# Designing a minibinder against the Helicobacter ATP synthase delta chain

Target, the Helicobacter ATP synthase delta chain: MIELIVAKYTQALKHALSPEELNQAMEALEALCALYSHPDFLAVIHSPHYPDSLKQEILECFLEDKGGKLHNLLRLLVLHKRLELLPLIYNTLKAQAQREENIYQGYLYSNQELSLEQVQQLAGQVSAHFNITLKLKALHQDKEGVRLVIPDLEVEIAFYKENYFNQLRQHILQAV

Starting minibinder: MHVRLSRRGGRRLARNMRERGDDVDEEVRRYADALAELLGVDDDEDYERIKVIVKLVLIIYKNFSHLL

A model of the two together, with the target as the first chain:
Amino acid sequence: MIELIVAKYTQALKHALSPEELNQAMEALEALCALYSHPDFLAVIHSPHYPDSLKQEILECFLEDKGGKLHNLLRLLVLHKRLELLPLIYNTLKAQAQREENIYQGYLYSNQELSLEQVQQLAGQVSAHFNITLKLKALHQDKEGVRLVIPDLEVEIAFYKENYFNQLRQHILQAV
Amino acid sequence: MHVRLSRRGGRRLARNMRERGDDVDEEVRRYADALAELLGVDDDEDYERIKVIVKLVLIIYKNFSHLL
Repeated sequence: MIELIVAKYTQALKHALSPEELNQAMEALEALCALYSHPDFLAVIHSPHYPDSLKQEILECFLEDKGGKLHNLLRLLVLHKRLELLPLIYNTLKAQAQREENIYQGYLYSNQELSLEQVQQLAGQVSAHFNITLKLKALHQDKEGVRLVIPDLEVEIAFYKENYFNQLRQHILQAV
Repeated sequence: MHVRLSRRGGRRLARNMRERGDDVDEEVRRYADALAELLGVDDDEDYERIKVIVKLVLIIYKNFSHLL
């Protein structure tokens, strides 16, 4: 399946490139993929009359010194007659990067031992409502109650063993 | 109860909620309106942050109210 082939290339790139190198590669890939909208470029890519070395040279000319390790990817795609997959590889990497930017590590403190199911349920509901991927680690605290901390979002919400709902309600009633 | 949510975290979470195309439900809106009035909030960014806080509070409460 083409999906498995594309996944192999994207995994190889993510393995070979640092996060900063991958960001630079994404910019270069965006520029290369813009060429695929040009009919003259498509005619060259799909033509059996042009050698693979010419196709690679054209793409590398647009890369100049920005490509870095992308030159290796281009060589592999040309060798395997897969140059038409470049836009799919880019779009897959872009989607994966967007999902990873929404991944947050959080901590759920409690004086009581929480089951894996309870922790996963909270993480799932927060993730769904805010369109993020929250990964929660359960930790102990001596104070009775629960505390959610998500450092990269600068979130801290703590409920201590008191009438939590009445405290919120009282704030609202004071406004009325 | 203790609540901290930065302007940056609030913007990120509020934007992500809007991109789902999912409006804040009536319960969240009602509490957020009352809190915004109580706190004298007239800034749209601060109001959006209050809605995020209320939603997070309600999610946590509903999941752990049995421990109260």

All structures here are predicted, and all effects on binding are computed from those models rather than measured.

## Helix contacts and the edge of the strand

The first variant combines L13V, V57W, Y61V and L68S, and is predicted to weaken binding greatly. Binder L13 originally sits against target F130, I132 and L153, and binder V57 against target I157 and F159. Shrinking one and enlarging the other may spoil the fit, but no reliable complex emerges to show it.

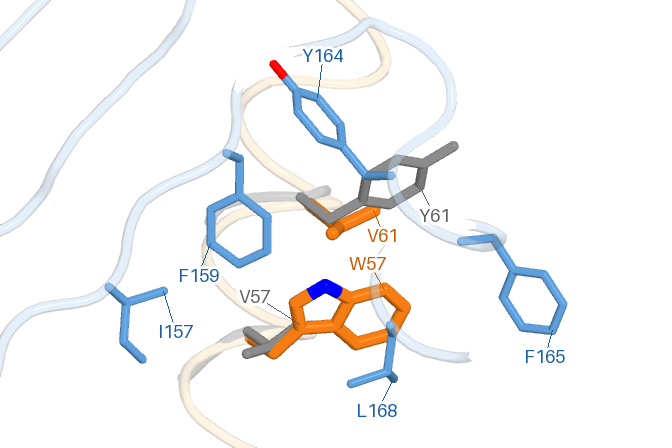
V57W and Y61V near target I157, F159 and Y164, with old side chains gray, new ones orange and target residues blue. Each close-up shows one of several predicted models, with close polar atoms joined by dashes; a bond that most other predictions lack is treated as absent in the text.

S6H, R12T, E37M and V52F together are also predicted to be strongly deleterious. In the starting design, binder S6 hydrogen-bonds to target E154, and binder R12 to target N102 and Y104. Threonine lacks arginine's reach, though the variant's placement is too uncertain to blame any one edit.

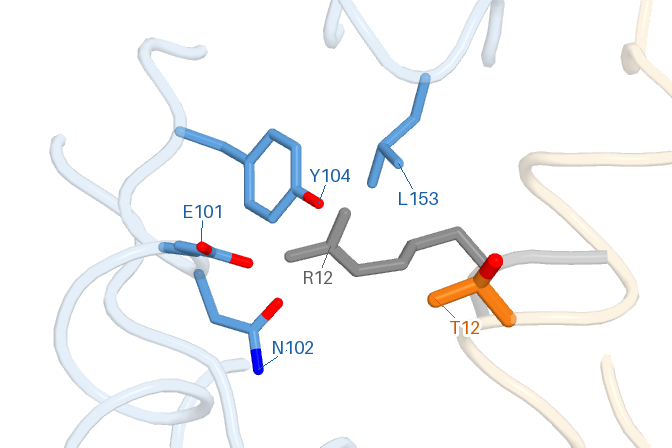
R12T beside target N102, Y104 and L153.

## The pocket around binder position 64

Pairing V57L with F64R is predicted to weaken binding. Binder F64, on the third helix, occupies a hydrophobic pocket made of target L108, L114, L122 and V146. Burying a charge there should be costly, although the model finds no dependable binding mode.

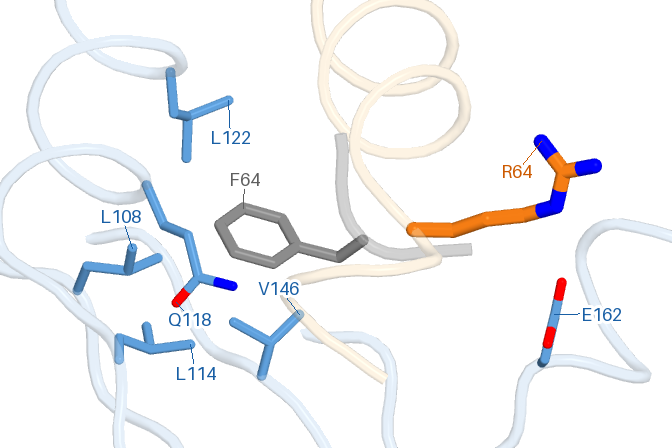
F64R among target L108, L114, L122 and V146.

V57L with F64W is likewise predicted to be deleterious, again without a settled pose. Tryptophan may be too large for the pocket, but both variants share V57L, which could be responsible instead.

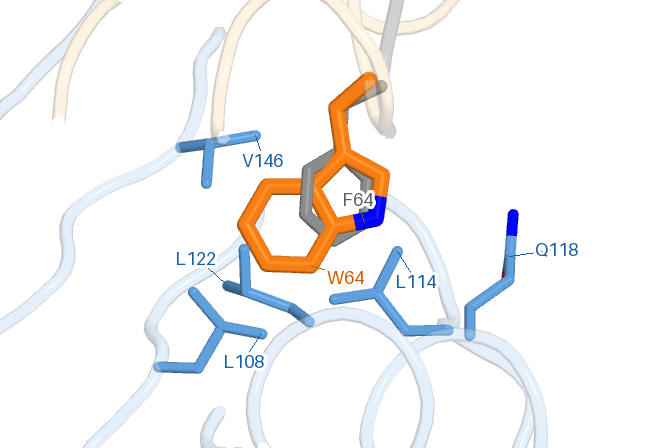
F64W among target L108, L114, L122 and V146.

Next come S6Y, M17L, F64Y and H66L, a set predicted to weaken binding. Tyrosine would bring a hydroxyl into the same oily pocket, while the other edits alter binder contacts with target E154 and F130. The pose is too doubtful to separate these effects.

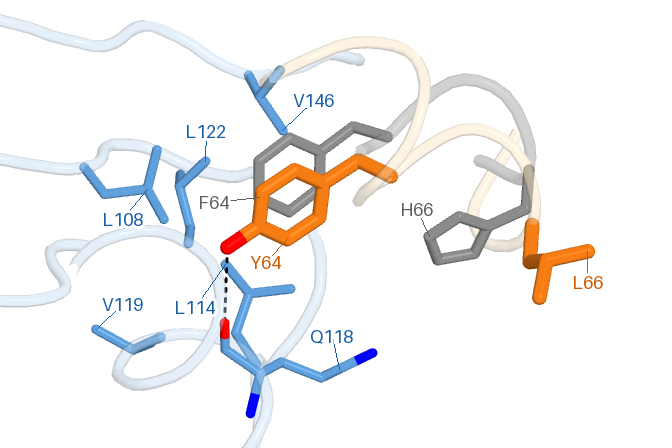
F64Y and H66L near target L114, Q118, L122 and V146.

## The strand pairing and neighboring helices

The variant with H2F, Y31E, I59L and I60T is predicted to strengthen binding and becomes the best design so far. Binder F2 keeps histidine's contact with target E156 and backbone bond to A158. Binder L59 touches target Q125 and V126 instead of V126 and H129. Binder E31 gives up target I172, and binder T60 loses target L148 and I157, keeping F159. Packing appears elsewhere, including binder L39 on target L173, but the contacts single out no cause.

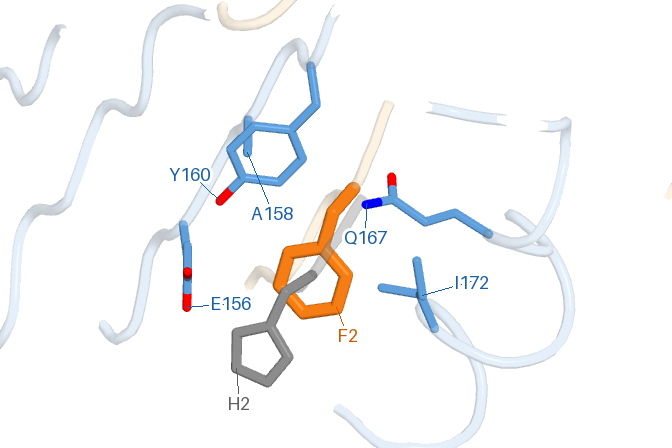
H2F near target E156, A158 and Y160.

Adding S6Y and V52I is predicted to be deleterious. Binder I52 still touches target F130, but binder Y6 loses both of serine's hydrogen bonds to target E154, including the one between backbones. This suggests that a bulky ring frays the end of the strand pairing.

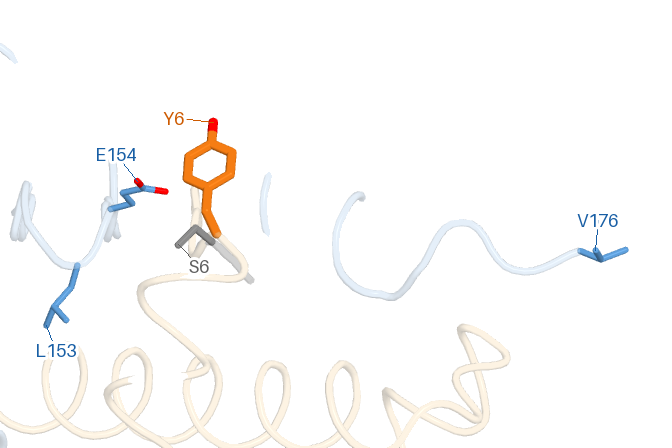
S6Y beside target L153 and E154.

A large weakening of binding is predicted for L5N, M17Q, L39Y and K55Y together. The first three add polar groups where the binder lies against target V155, F130 and L173, respectively. Poorer hydrophobic packing is plausible, but there is no trustworthy complex to confirm it.

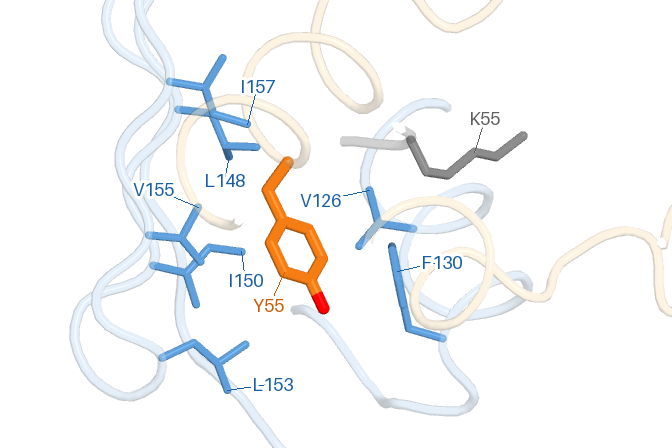
K55Y near target V126 and F130, with the variant laid onto the earlier design's pose.

## Along the third helix

L39F, R49L, F64M and L67A are collectively predicted to be neutral and are not kept. Binder M64 reaches the same target residues as phenylalanine, suggesting that a flexible hydrophobic chain can fill the pocket. Binder F39 adds target I172, A67 only grazes target V146, and position 49 stays without a lasting contact.

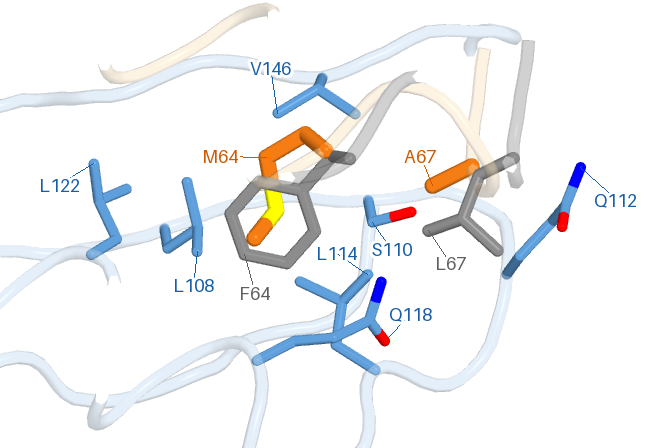
F64M and L67A near target L108, Q112, L114 and V146.

With K55I and F64E, binding is predicted to weaken. Binder I55 retains lysine's contacts with target H129 and F130, whereas E64 keeps only target V146 from the pocket. The likelier culprit is the carboxylate, which is poorly suited to a wall of leucines.

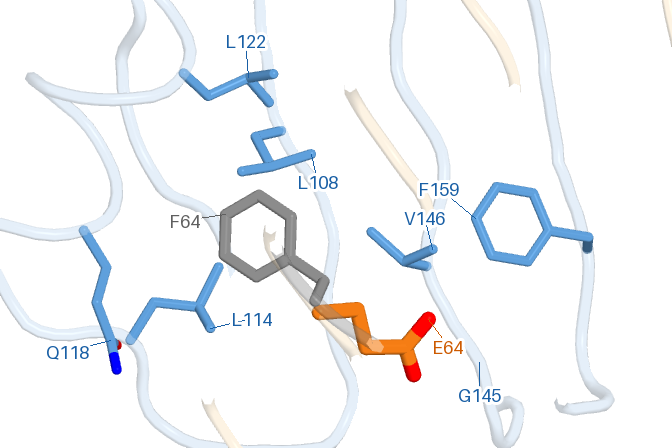
F64E among target L108, L114, L122 and V146.

## Around target H129, F130 and N131

N16G alone is predicted to be beneficial and is carried forward. It removes a hydrogen bond from the binder's first helix to the backbone of target F130. In exchange, binder R12, E19 and R20 all gain hydrogen bonds to target N131. Dropping the side chain probably lets the helix settle against this loop.

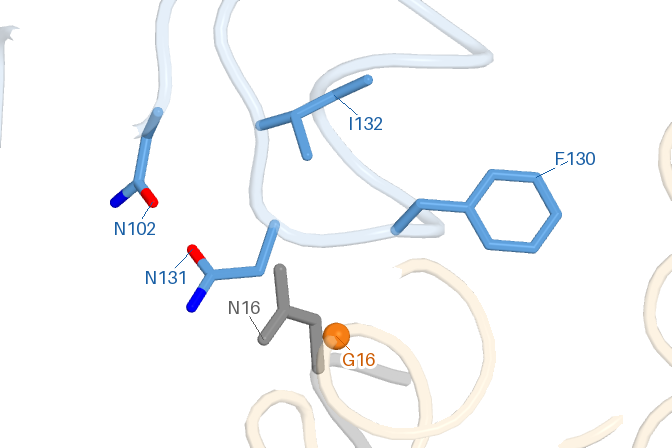
N16G beside target F130, N131 and I132.

K55A is predicted to leave binding about the same and is set aside. Alanine still touches target H129 and F130, so lysine's length and charge appear dispensable. Binder L59 gains target H129, while binder R12 and R20 lose their bonds to target N131.

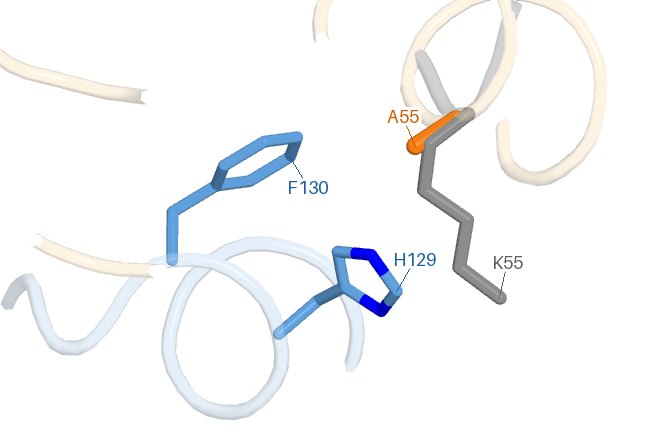
K55A beside target H129 and F130.

## Strand, pocket and loop contacts

The R4E and F64L variant is predicted to be neutral, leaving the best design so far unchanged. Binder E4 preserves the backbone bond to target E156 despite bringing like charges together. Binder L64 reaches only target L108 and V146, but binder L67 and L68 pick up target L114 and V146, perhaps compensating.

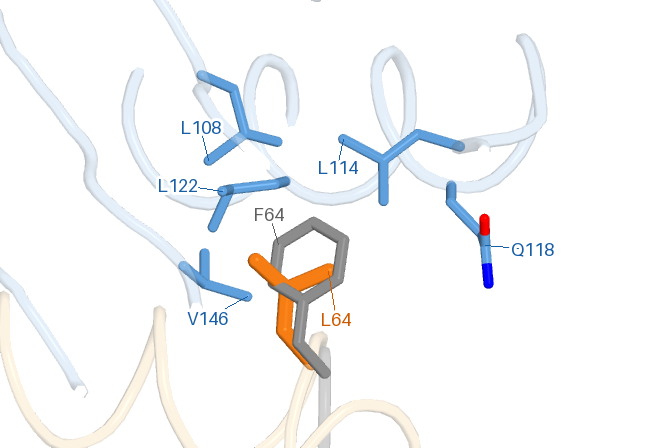
F64L among target L108, L114, L122 and V146.

G16I is predicted to weaken binding sharply. Where glycine hardly meets the target, isoleucine presses on target F130 and I132, and binder R12 loses its bonds to target N102 and N131. The branched side chain seems to act as a wedge, costing more than its new packing earns.

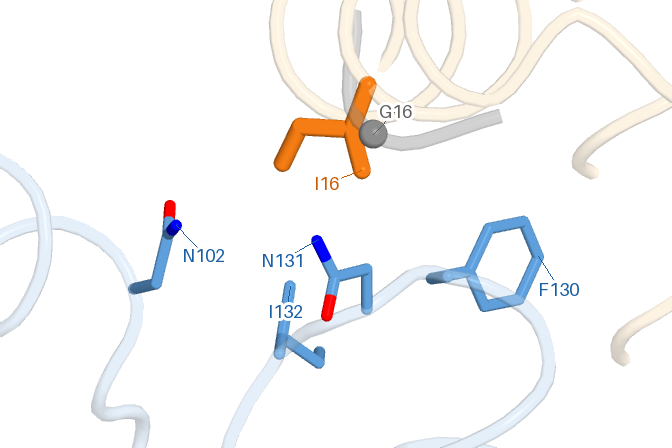
G16I beside target N102, F130, N131 and I132.

Combining L13I and L56F is predicted to be highly deleterious. Binder I13 keeps target F130 and L153. Binder F56 trades target V126 for L148, I150 and V155, while binder V52 loses target F130. The larger ring may displace its neighbors, though branching at position 13 could also matter.

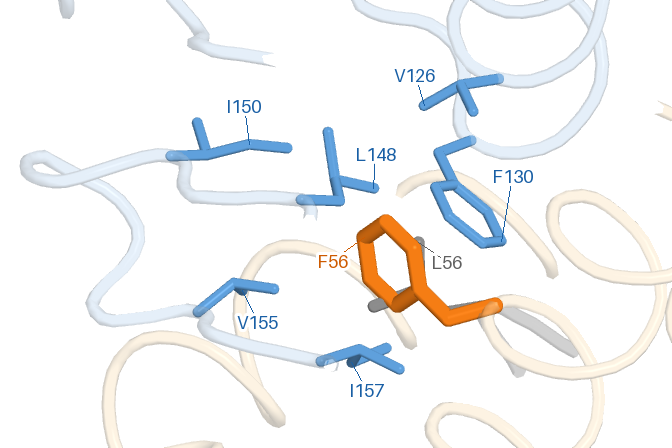
L56F among target V126, F130, L148, I150, V155 and I157.

For L5V with R20S, binding is predicted to strengthen, and both edits are kept. Binder V5 rests against target V155, which leucine only brushed. Binder S20 exchanges arginine's bonds to target A128 and N131 for one to the H129 backbone. Both shorter side chains may allow a closer fit.

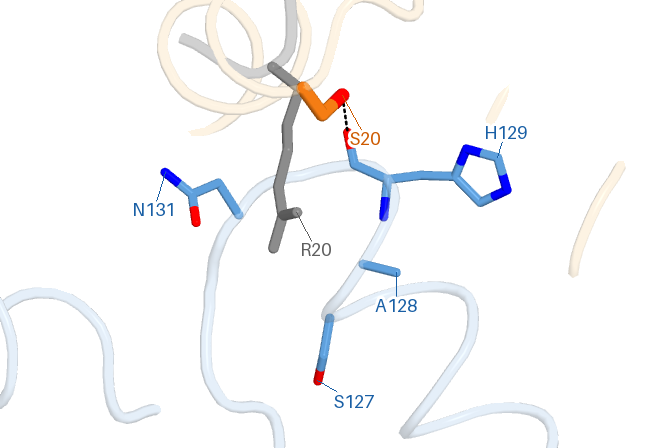
R20S near target A128, H129 and N131.

V52A together with T60L is predicted to be beneficial, and this pair is kept too. Binder A52 largely withdraws from target F130, while L60 adds target L148 and I157 to threonine's contact with F159. Refilling the hydrophobic patch once covered by isoleucine is a reasonable explanation, although neither edit is tested alone.

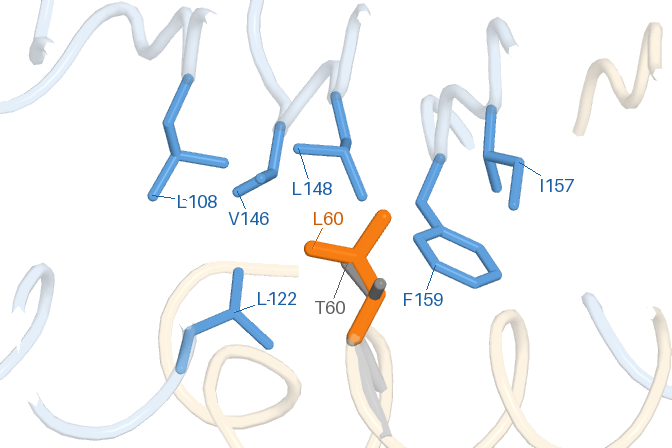
T60L against target L148, I157 and F159.

## The whole interface

That variant is the best overall, predicted to bind far more strongly than the start, with a confidently modelled interface. It carries H2F, L5V, N16G, R20S, Y31E, V52A, I59L and I60L.

Final minibinder: MFVRVSRRGGRRLARGMRESGDDVDEEVRREADALAELLGVDDDEDYERIKAIVKLVLLLYKNFSHLL

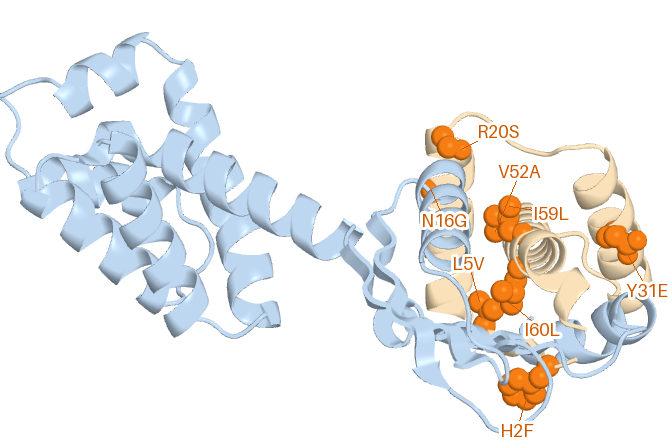
The final complex, with the target pale blue, the binder pale orange and side chains that differ from the start as orange spheres.

The predictions favor a binder strand paired with target E154, E156 and A158, with valines at positions 3 and 5 and serine at 6. Nearby, binder R8 forms a salt bridge with target E154, and binder R12 hydrogen-bonds to target N102, Y104 and N131.

Against target H129 to N131, small residues are favored: glycine at binder position 16, the best-isolated gain, and, less certainly, serine at 20. Binder L13 and M17 cover target F130.

On the third helix, the models favor binder L56, V57, L59 and L60 over the surface formed by target V126, L148, I157 and F159. Binder position 64 suits phenylalanine, with methionine or leucine apparently tolerated.

They argue against bulk at binder position 16 and, with the caveat that other edits came along, against charge or larger rings at 64, aromatics at 6 or 56, and enlarging 52 or 57.